# A nanobody at the loops of BUB3.3

A tryptophan, set among loops rich in acidic residues, distinguished this site on the Arabidopsis thaliana mitotic checkpoint protein BUB3.3. The structures and binding effects we will follow were all predicted by computation, and none was measured.

Target sequence: MSGDRLEFENPIEDAVSRLRFSPQSNNLLVASWDSYLRLYDVESSSLSLELNSQAALLDCCFENESTSFTSGSDGFIRRYDLNAGTVDTIGRHDDISTSIVYSYEKGEVISTGFDEKIKFWDTRQRESLVFSTDAGGAVGCVTVSGNNLVVCVDASMHIYDLRNLDEAFQSYASQVEVPIRCITSVPYSRGYAVGSVDGRVAVDFPNTSCSSEIKYSFRCHPKSRNGRLDGVCINAIEFSPCGSGTFVTGDNEGYVISWNAKSRRRLNELPRYSNSIASLAFDHTGELLAIASSHTYQDAKEKEEAPQVFIHRL

Starting nanobody: QVQLQESGGGLVQPGGSLRLSCAASGFTFTSYAMSWVRQAPGEGREWVSSISWSGGSTYYADSVKGRFTIARDNVKNTLYLLMDSLKSDDTAVYYCAKHSYGLPWSRFDYWGQGTQVTVSS

Computed backbone of the complex, before any changes:
């Protein structure tokens, strides 16, 4: 296992669902099924706060250094005041809320849920819910980049133009042809990288007119290496912010592997972690990688040893 | 204090139907997924069915799929299991179980006392 293990005042008691670095600092959010949102200052190696809620937290995001949000197993969307150490609710999905992201372009929180809705929240308004639309199916993962929102439904990307939400979403079939488990935007292009439930990565370029943007896919592990018929689920995929084309994958066998999307080469593999890799996050400089070694509840054969969070220096 | 009270069990002929109920109190019912679990004499507990906190997602063991229906009434704080086409293999004590979260694949944390279902000719 590589990196420095983080310590918390209340030990993590259940799955880590999401790690997020602040876009402006080394503050790290840790969302967990144990109902705590934790804020850790990686630079000072200190826990800044732990805020308890009454539901498993399934995703989190920063608005800014003072404000964050979570989605939860009870459908509530919660807002956290990171300075005052308080939490309140701003609305609710009609079922489990699985994903939450912040659009800096719109200044809005975007959430998805098992009610197959995409909901848009603006806390500057008296009524926080400002728009709701159909996701077109059960959402597996979400990313937002500029004016585009991408919502993954099975093997398809449903692409919404945030400037014109009145129009129907664009459906784009991913090369993986099996359910997409994770997605991230390619930082130097209009592309997206996805990880699948069966251990594949695809880099896709919906609507590209650039001849150098050629889609491709590959398996992270040879089938014989893992010994499984279905491959090893890719739970997390993240690009370094440095523009070099470096990205990392995290999977259900506890492997963290780095790749270069421009050269299409496998770069490095960290020593295997004891649990699945549930989440990965780069800090804003690309010098730090946060790694959640945690069960995900996505595979009945997963180990459920104590969840841990590591900071790996690059 | 969490309380789960099952009712509606009894003796029924093969091919018959029963409706089980579980009255829930002592917690916010709409925050948690619920399940039915059964135990035949001398056997371990067998998961039967689960339902998300809203009732929007339902799940069934292969042995009961198509014959059993799970439902919940979030106004009355009651969980139901409608059992049709009952077989002798369905004979068991049926337990209402509360999940730790609103997700139907999360851990159980509380159980009821159970209600006996007996299917015999």
């Amino acid at each position: 296992m590589s990196g420095d293990r983080l310590e918390f005042e209340n030990p993590i008691e259940d799955a880590v669902s999401r790690l997020r670095f602040s876009p402006q600092s080394n503050n790290l959010l840790v969302a967990s099924w144990d109902s705590y949102l934790r804020l850790y200052d990686v630079e000072s190696s200190s826990l800044s706060l732990e805020l308890n809620s009454q539901a498993a937290l399934l995703d989190c995001c920063f608005e800014n250094e003072s404000t964050s949000f979570t989605s939860g197993s009870d459908g509530f969307i919660r807002r956290y005041d990171l300075n005052a150490g308080t939490v309140d609710t701003i609305g609710r999905h009609d079922d489990i809320s699985t994903s939450i992201v912040y659009s800096y372009e719109k200044g809005e929180v975007i959430s998805t849920g098992f009610d197959e809705k995409i909901k848009f929240w603006d806390t500057r308004q008296r009524e926080s819910l400002v728009f709701s639309t159909d996701a077109g199916g059960a959402v597996g993962c979400v990313t937002v980049s500029g004016n585009n929102l991408v919502v993954c439904v099975d093997a398809s990307m449903h692409i919404y133009d945030l400037r014109n939400l009145d129009e129907a979403f664009q459906s784009y079939a991913s090369q993986v042809e099996v359910p997409i488990r994770c997605i991230t935007s390619v930082p130097y292009s209009r592309g997206y990288a996805v990880g699948s439930v069966d251990g594949r990565v695809a880099v896709d370029f919906p609507n590209t007119s650039c001849s150098s943007e050629i889609k491709y896919s590959f398996r992270c592990h040879p089938k014989s290496r893992n010994g499984r018929l279905d491959g090893v689920c890719i739970n997390a995929i993240e690009f370094s912010p440095c523009g070099s084309g470096t990205f990392v994958t995290g999977d259900n066998e506890g492997y963290v592997i780095s790749w270069n999307a421009k050269s299409r080469r496998r770069l490095n593999e960290l020593p295997r972690y004891s649990n699945s890799i549930a989440s990965l996050a780069f800090d804003h400089t690309g010098e730090l990688l946060a790694i959640a070694s945690s069960h995900t509840y996505q595979d009945a054969k997963e180990k459920e040893e104590a969840p841990q969070v590591f900071i790996h220096r690059l | 204090q969490v309380q789960l009270q099952e009712s509606g069990g009894g003796l029924v002929q093969p091919g018959g139907s029963l409706r089980l109920s579980c009255a829930a109190s002592g917690f916010t019912f709409t925050s948690y997924a619920m399940s039915w679990v059964r135990q035949a004499p001398g056997e371990g507990r067998e998961w039967v069915s689960s339902i998300s906190w809203s009732g929007g997602s339902t799940y069934y063991a292969d042995s009961v799929k198509g014959r059993f229906t799970i439902a919940r009434d979030n106004v009355k704080n009651t969980l139901y299991l409608l059992m049709d086409s009952l077989k002798s293999d369905d004979t068991a004590v049926y337990y209402c179980a509360k999940h730790s979260y609103g997700l139907p694949w999360s851990r159980f944390d509380y159980w009821g006392q159970g209600t006996q279902v007996t299917v015999s000719s």

Numbering ran sequentially along each chain, not by an antibody scheme. At the start, the binder's CDR3 gathered Tyr101, Leu103 and Trp105 around that tryptophan, target Trp33, while CDR2 met target Asp95.

## CDR1 and the base of CDR3

We begin with T30S+Y110V. Binder Thr30 had made a backbone hydrogen bond to target Arg92, while Tyr110 had no steady contact. The pair came out ahead in the prediction and became the baseline. Neither new residue held the target, so the benefit may have been indirect: binder Arg107 gained contacts with target His295 and Tyr297.

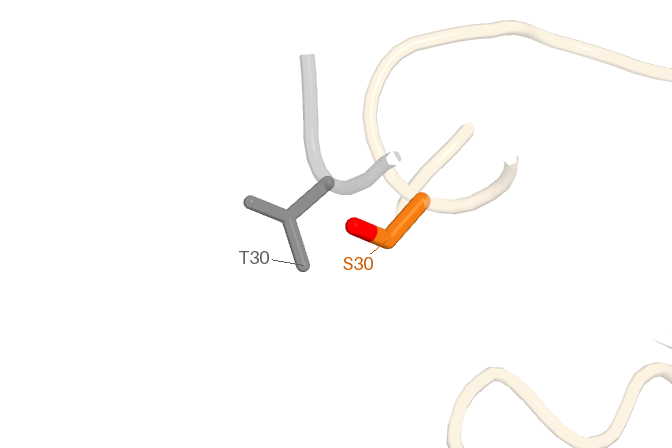
T30S is shown with the old side chain gray and the new orange; target residues, blue in close-ups, were too distant to draw. The close-ups each come from a single predicted structure, whose polar contacts are dashed; the discussion ignores those that don't recur across predictions.

## CDR3 beside target Trp33 and Asp14

S106Q+V110Y changed a serine that had rested against target Trp33 and reverted the noncontacting Val110. The modelled interface improved greatly, and both mutations were kept. Binder Gln106 still lay against Trp33 and added hydrogen bonds to its backbone and to target Asp14. The longer amide's reach plausibly helped, although the restored Tyr110, itself without contacts, could have contributed.

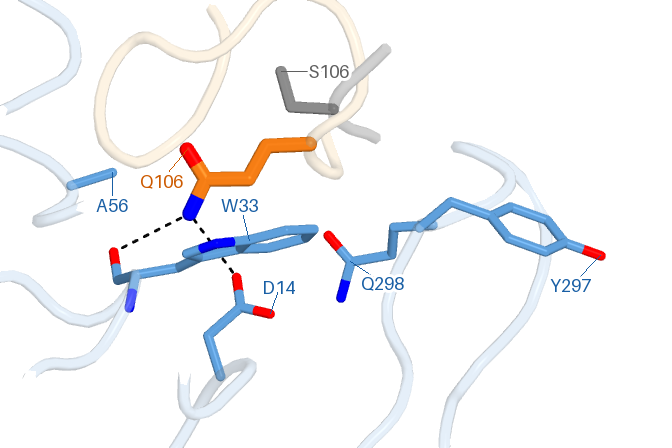
S106Q is shown with target Asp14, Trp33 and Gln298.

S100A+Q106S replaced that glutamine along with binder Ser100, which had only grazed target Asp14. The result was a large predicted loss. No reliable binding arrangement emerged, so there were no contacts to interpret.

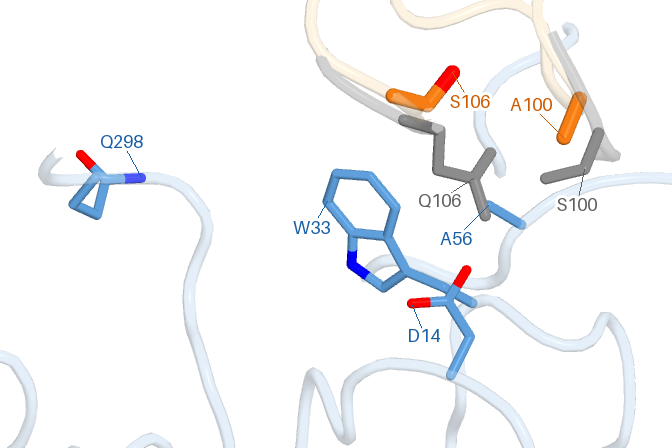
S100A+Q106S is shown with target Asp14, Trp33 and Ala56.

S100R+Q106S changed the same neighbors of target Asp14. This candidate fell far behind in the prediction. Binder Arg100 formed a salt bridge with Asp14, but that apparently did not make up for other changes, including the loss of the glutamine's hydrogen bonds.

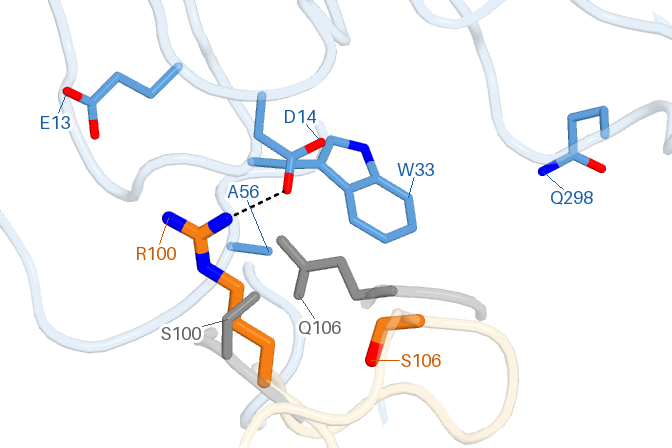
S100R+Q106S is shown with target Glu13, Asp14 and Trp33.

Y32F+S100K+Q106S altered those positions and binder Tyr32, which had no lasting contact. The modelled interface deteriorated sharply. Neither Phe32 nor Lys100 engaged the target, and CDR2 lost hydrogen bonds to target Asp74, Asp94 and Asp95, suggesting a disturbance beyond the mutated sites.

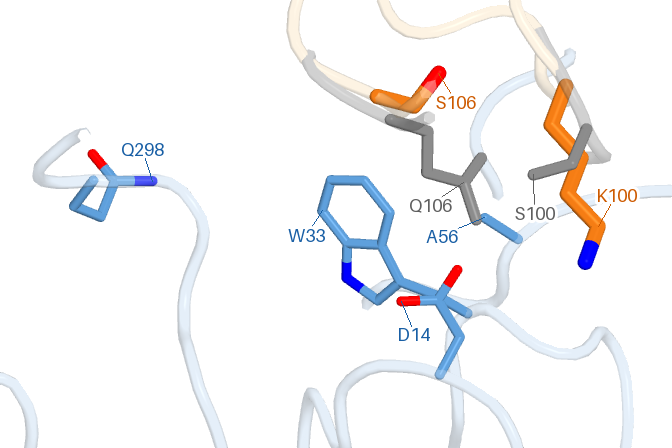
S100K+Q106S is shown with target Asp14, Trp33 and Gln298.

What about S100K+Q106S alone, beside target Asp14 and Trp33? It was expected to reduce affinity greatly, so the preceding loss had not required Y32F. Binder Lys100 again found no steady partner, and Ser106 only brushed target Trp33 and Gln298.

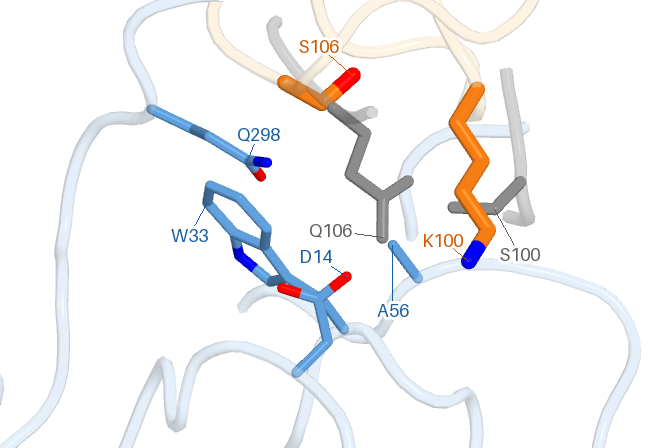
S100K+Q106S is shown with target Asp14, Trp33, Ala56 and Gln298.

A33S+Q106S replaced the hydrogen-bonding glutamine and the binder's noncontacting Ala33. The predicted loss was large, with no dependable placement on the target. Every candidate that had fallen behind shared Q106S, which made it the likely culprit, though it was never tested alone. The baseline kept Gln106.

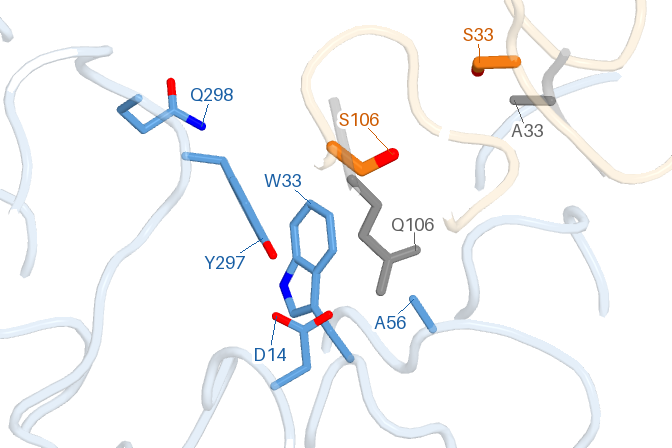
A33S+Q106S is shown with target Asp14, Trp33 and Tyr297.

## Across target Trp33 and Phe114

Now consider Y59F+S100R+L103M+Q106A. Binder Tyr59 had skimmed target Phe114, and Leu103 had nestled among target Trp33, Ala56, Leu58, Ser73 and Ile96. Ser100 and Gln106 sat as before. The combination was expected to enhance affinity and became the baseline.

Binder Phe59 settled against Phe114, Arg100 paired with target Asp14, and Met103 touched Trp33, Ala56 and Ile96. Ala106 made only glancing contact, while binder Tyr101 took over hydrogen bonding to Asp14 and the Trp33 backbone. Glutamine was therefore dispensable here. The same salt bridge and Tyr101 bonds had appeared with S100R+Q106S, so the difference probably lay among Phe59, Met103 and Ala106.

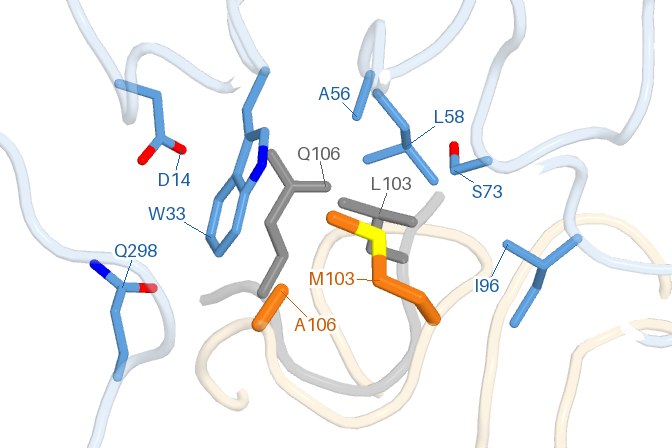
L103M+Q106A is shown with target Trp33, Ala56 and Ile96.

G56K+R100K+M103I replaced a CDR2 glycine at the edge of target Asp95, the arginine paired with Asp14 and the methionine against Trp33. A predicted gain followed, and all three were carried forward. Binder Lys56 lay along target Asp115 and Glu116, Ile103 met Trp33 and Ser73, and Lys100 scarcely reached Asp14. A long, positive side chain may have suited the acidic surface beside CDR2, but its contribution was not isolated.

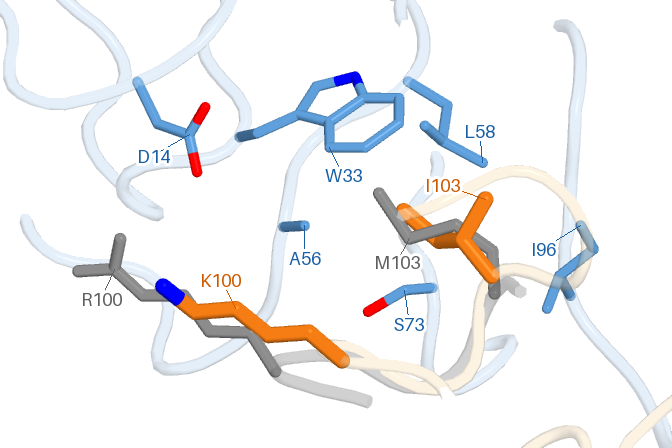
R100K+M103I is shown with target Asp14, Trp33 and Ser73.

Next came S57T+A106M. Binder Ser57 had leaned on target Phe114 and hydrogen-bonded to its backbone, while Ala106 had come to rest on Trp33. The prediction was essentially unchanged, and the baseline stood. Thr57 preserved serine's contacts, as its hydroxyl allowed. Met106 made a backbone-to-backbone hydrogen bond with target Tyr297, perhaps offset by binder Trp105 losing target Ile96 and Phe114.

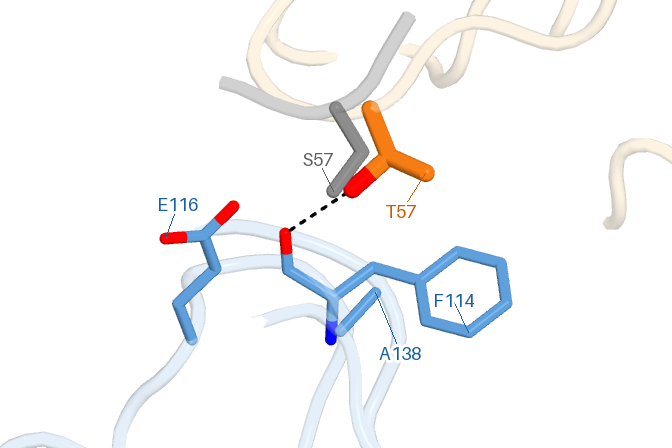
S57T is shown with target Phe114, Glu116 and Ala138.

S57V+Y110V changed that same serine and the noncontacting binder Tyr110. It probably came out behind in the prediction and was dropped. Val57 still touched target Phe114 but, lacking a hydroxyl, lost the hydrogen bond. Either mutation could have been responsible.

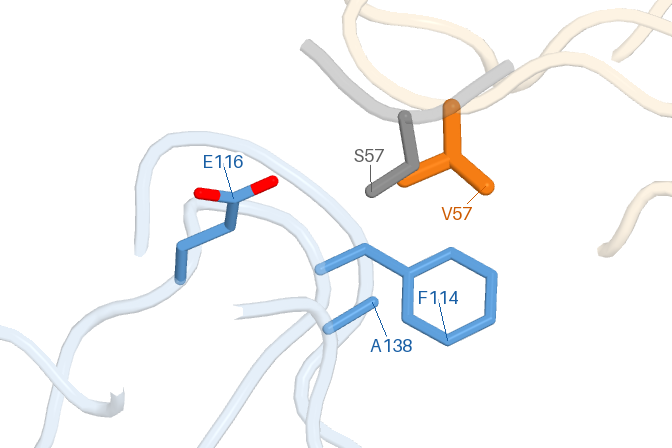
S57V is shown with target Phe114, Glu116 and Ala138.

## The tip of CDR3

K100R+I103T+W105K altered the lysine near target Asp14, the isoleucine against Trp33 and Ser73, and binder Trp105, which had spanned target Trp33, Ile96, Phe114 and Tyr297. The modelled interface deteriorated severely. Thr103 touched Trp33 and Ile96, but Lys105 made only faint contacts. Polar and charged groups were probably poor substitutes on this largely nonpolar patch.

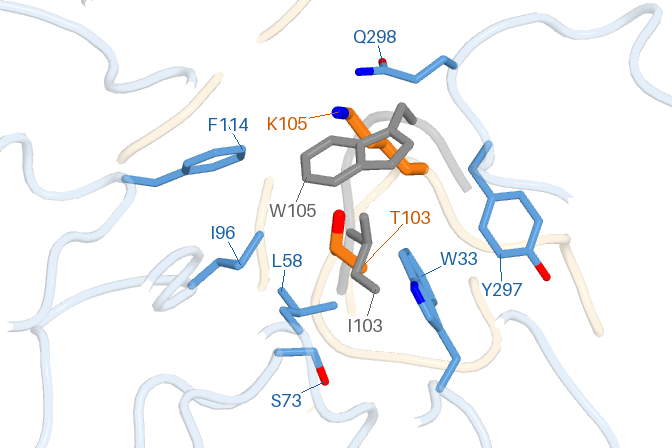
I103T+W105K is shown with target Trp33, Ile96, Phe114 and Tyr297.

F59W+W105M replaced the same spanning tryptophan and the binder phenylalanine against target Phe114. Predicted affinity stayed about level, so the baseline remained. Trp59 kept the Phe114 contact, and Met105 reached target Trp33 and Phe114. Nonpolar bulk at 105 may thus have mattered more than an aromatic ring, at least alongside Trp59.

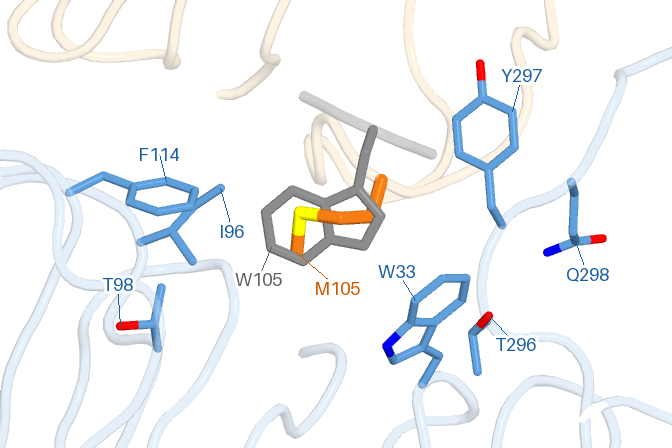
W105M is shown with target Trp33, Ile96 and Phe114.

## CDR2 and the periphery

In F27G+S57V+K65R, only binder Ser57 had held the target, at Phe114; CDR1's Phe27 and the framework's Lys65 had not. This candidate came out slightly ahead in the prediction and was kept. Val57 gave up the hydrogen bond but lay against target Phe114 and Ala138, while Gly27 and Arg65 stayed out of contact. Added nonpolar contact may have helped, yet S57V had also accompanied a probable loss, so valine could not claim the credit.

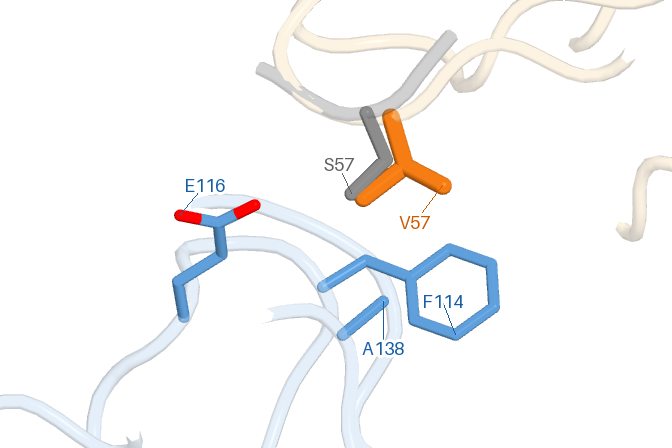
S57V is shown with target Phe114, Glu116 and Ala138.

## The whole interface

That candidate was the best overall, far ahead of the start in the prediction, with a confidently modelled interface. It carried F27G+T30S+G56K+S57V+Y59F+K65R+S100K+L103I+S106A.

Final sequence: QVQLQESGGGLVQPGGSLRLSCAASGGTFSSYAMSWVRQAPGEGREWVSSISWSGKVTFYADSVRGRFTIARDNVKNTLYLLMDSLKSDDTAVYYCAKHKYGIPWARFDYWGQGTQVTVSS

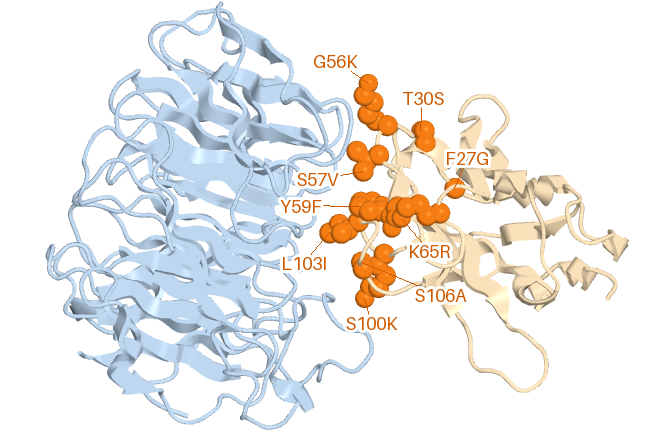
The final complex is shown with the target pale blue, the binder pale orange and side chains that differ from the start as orange spheres.

So what did this target want? The predictions favored a largely nonpolar CDR3 cluster around target Trp33: Tyr101, which also hydrogen-bonded to target Asp14, a hydrophobic residue such as isoleucine at 103, and tryptophan, or possibly methionine, at 105. They favored covering target Phe114 with binder Val57, Pro104 and an aromatic residue at 59.

At the acidic edges, the best model placed binder Lys56 beside target Asp115 and Glu116, and binder Arg107 against target Glu304. The binder's small hydrogen-bonding Ser52 and Ser54 and its bulky Trp53 held the region around target Asp95, although these, like Tyr101, Pro104 and Arg107, were never varied.

The predictions disfavored making 103 and 105 polar together. They also disfavored returning 106 to serine, even with a positive charge at 100, whereas glutamine, alanine and methionine were each accommodated there in suitable company.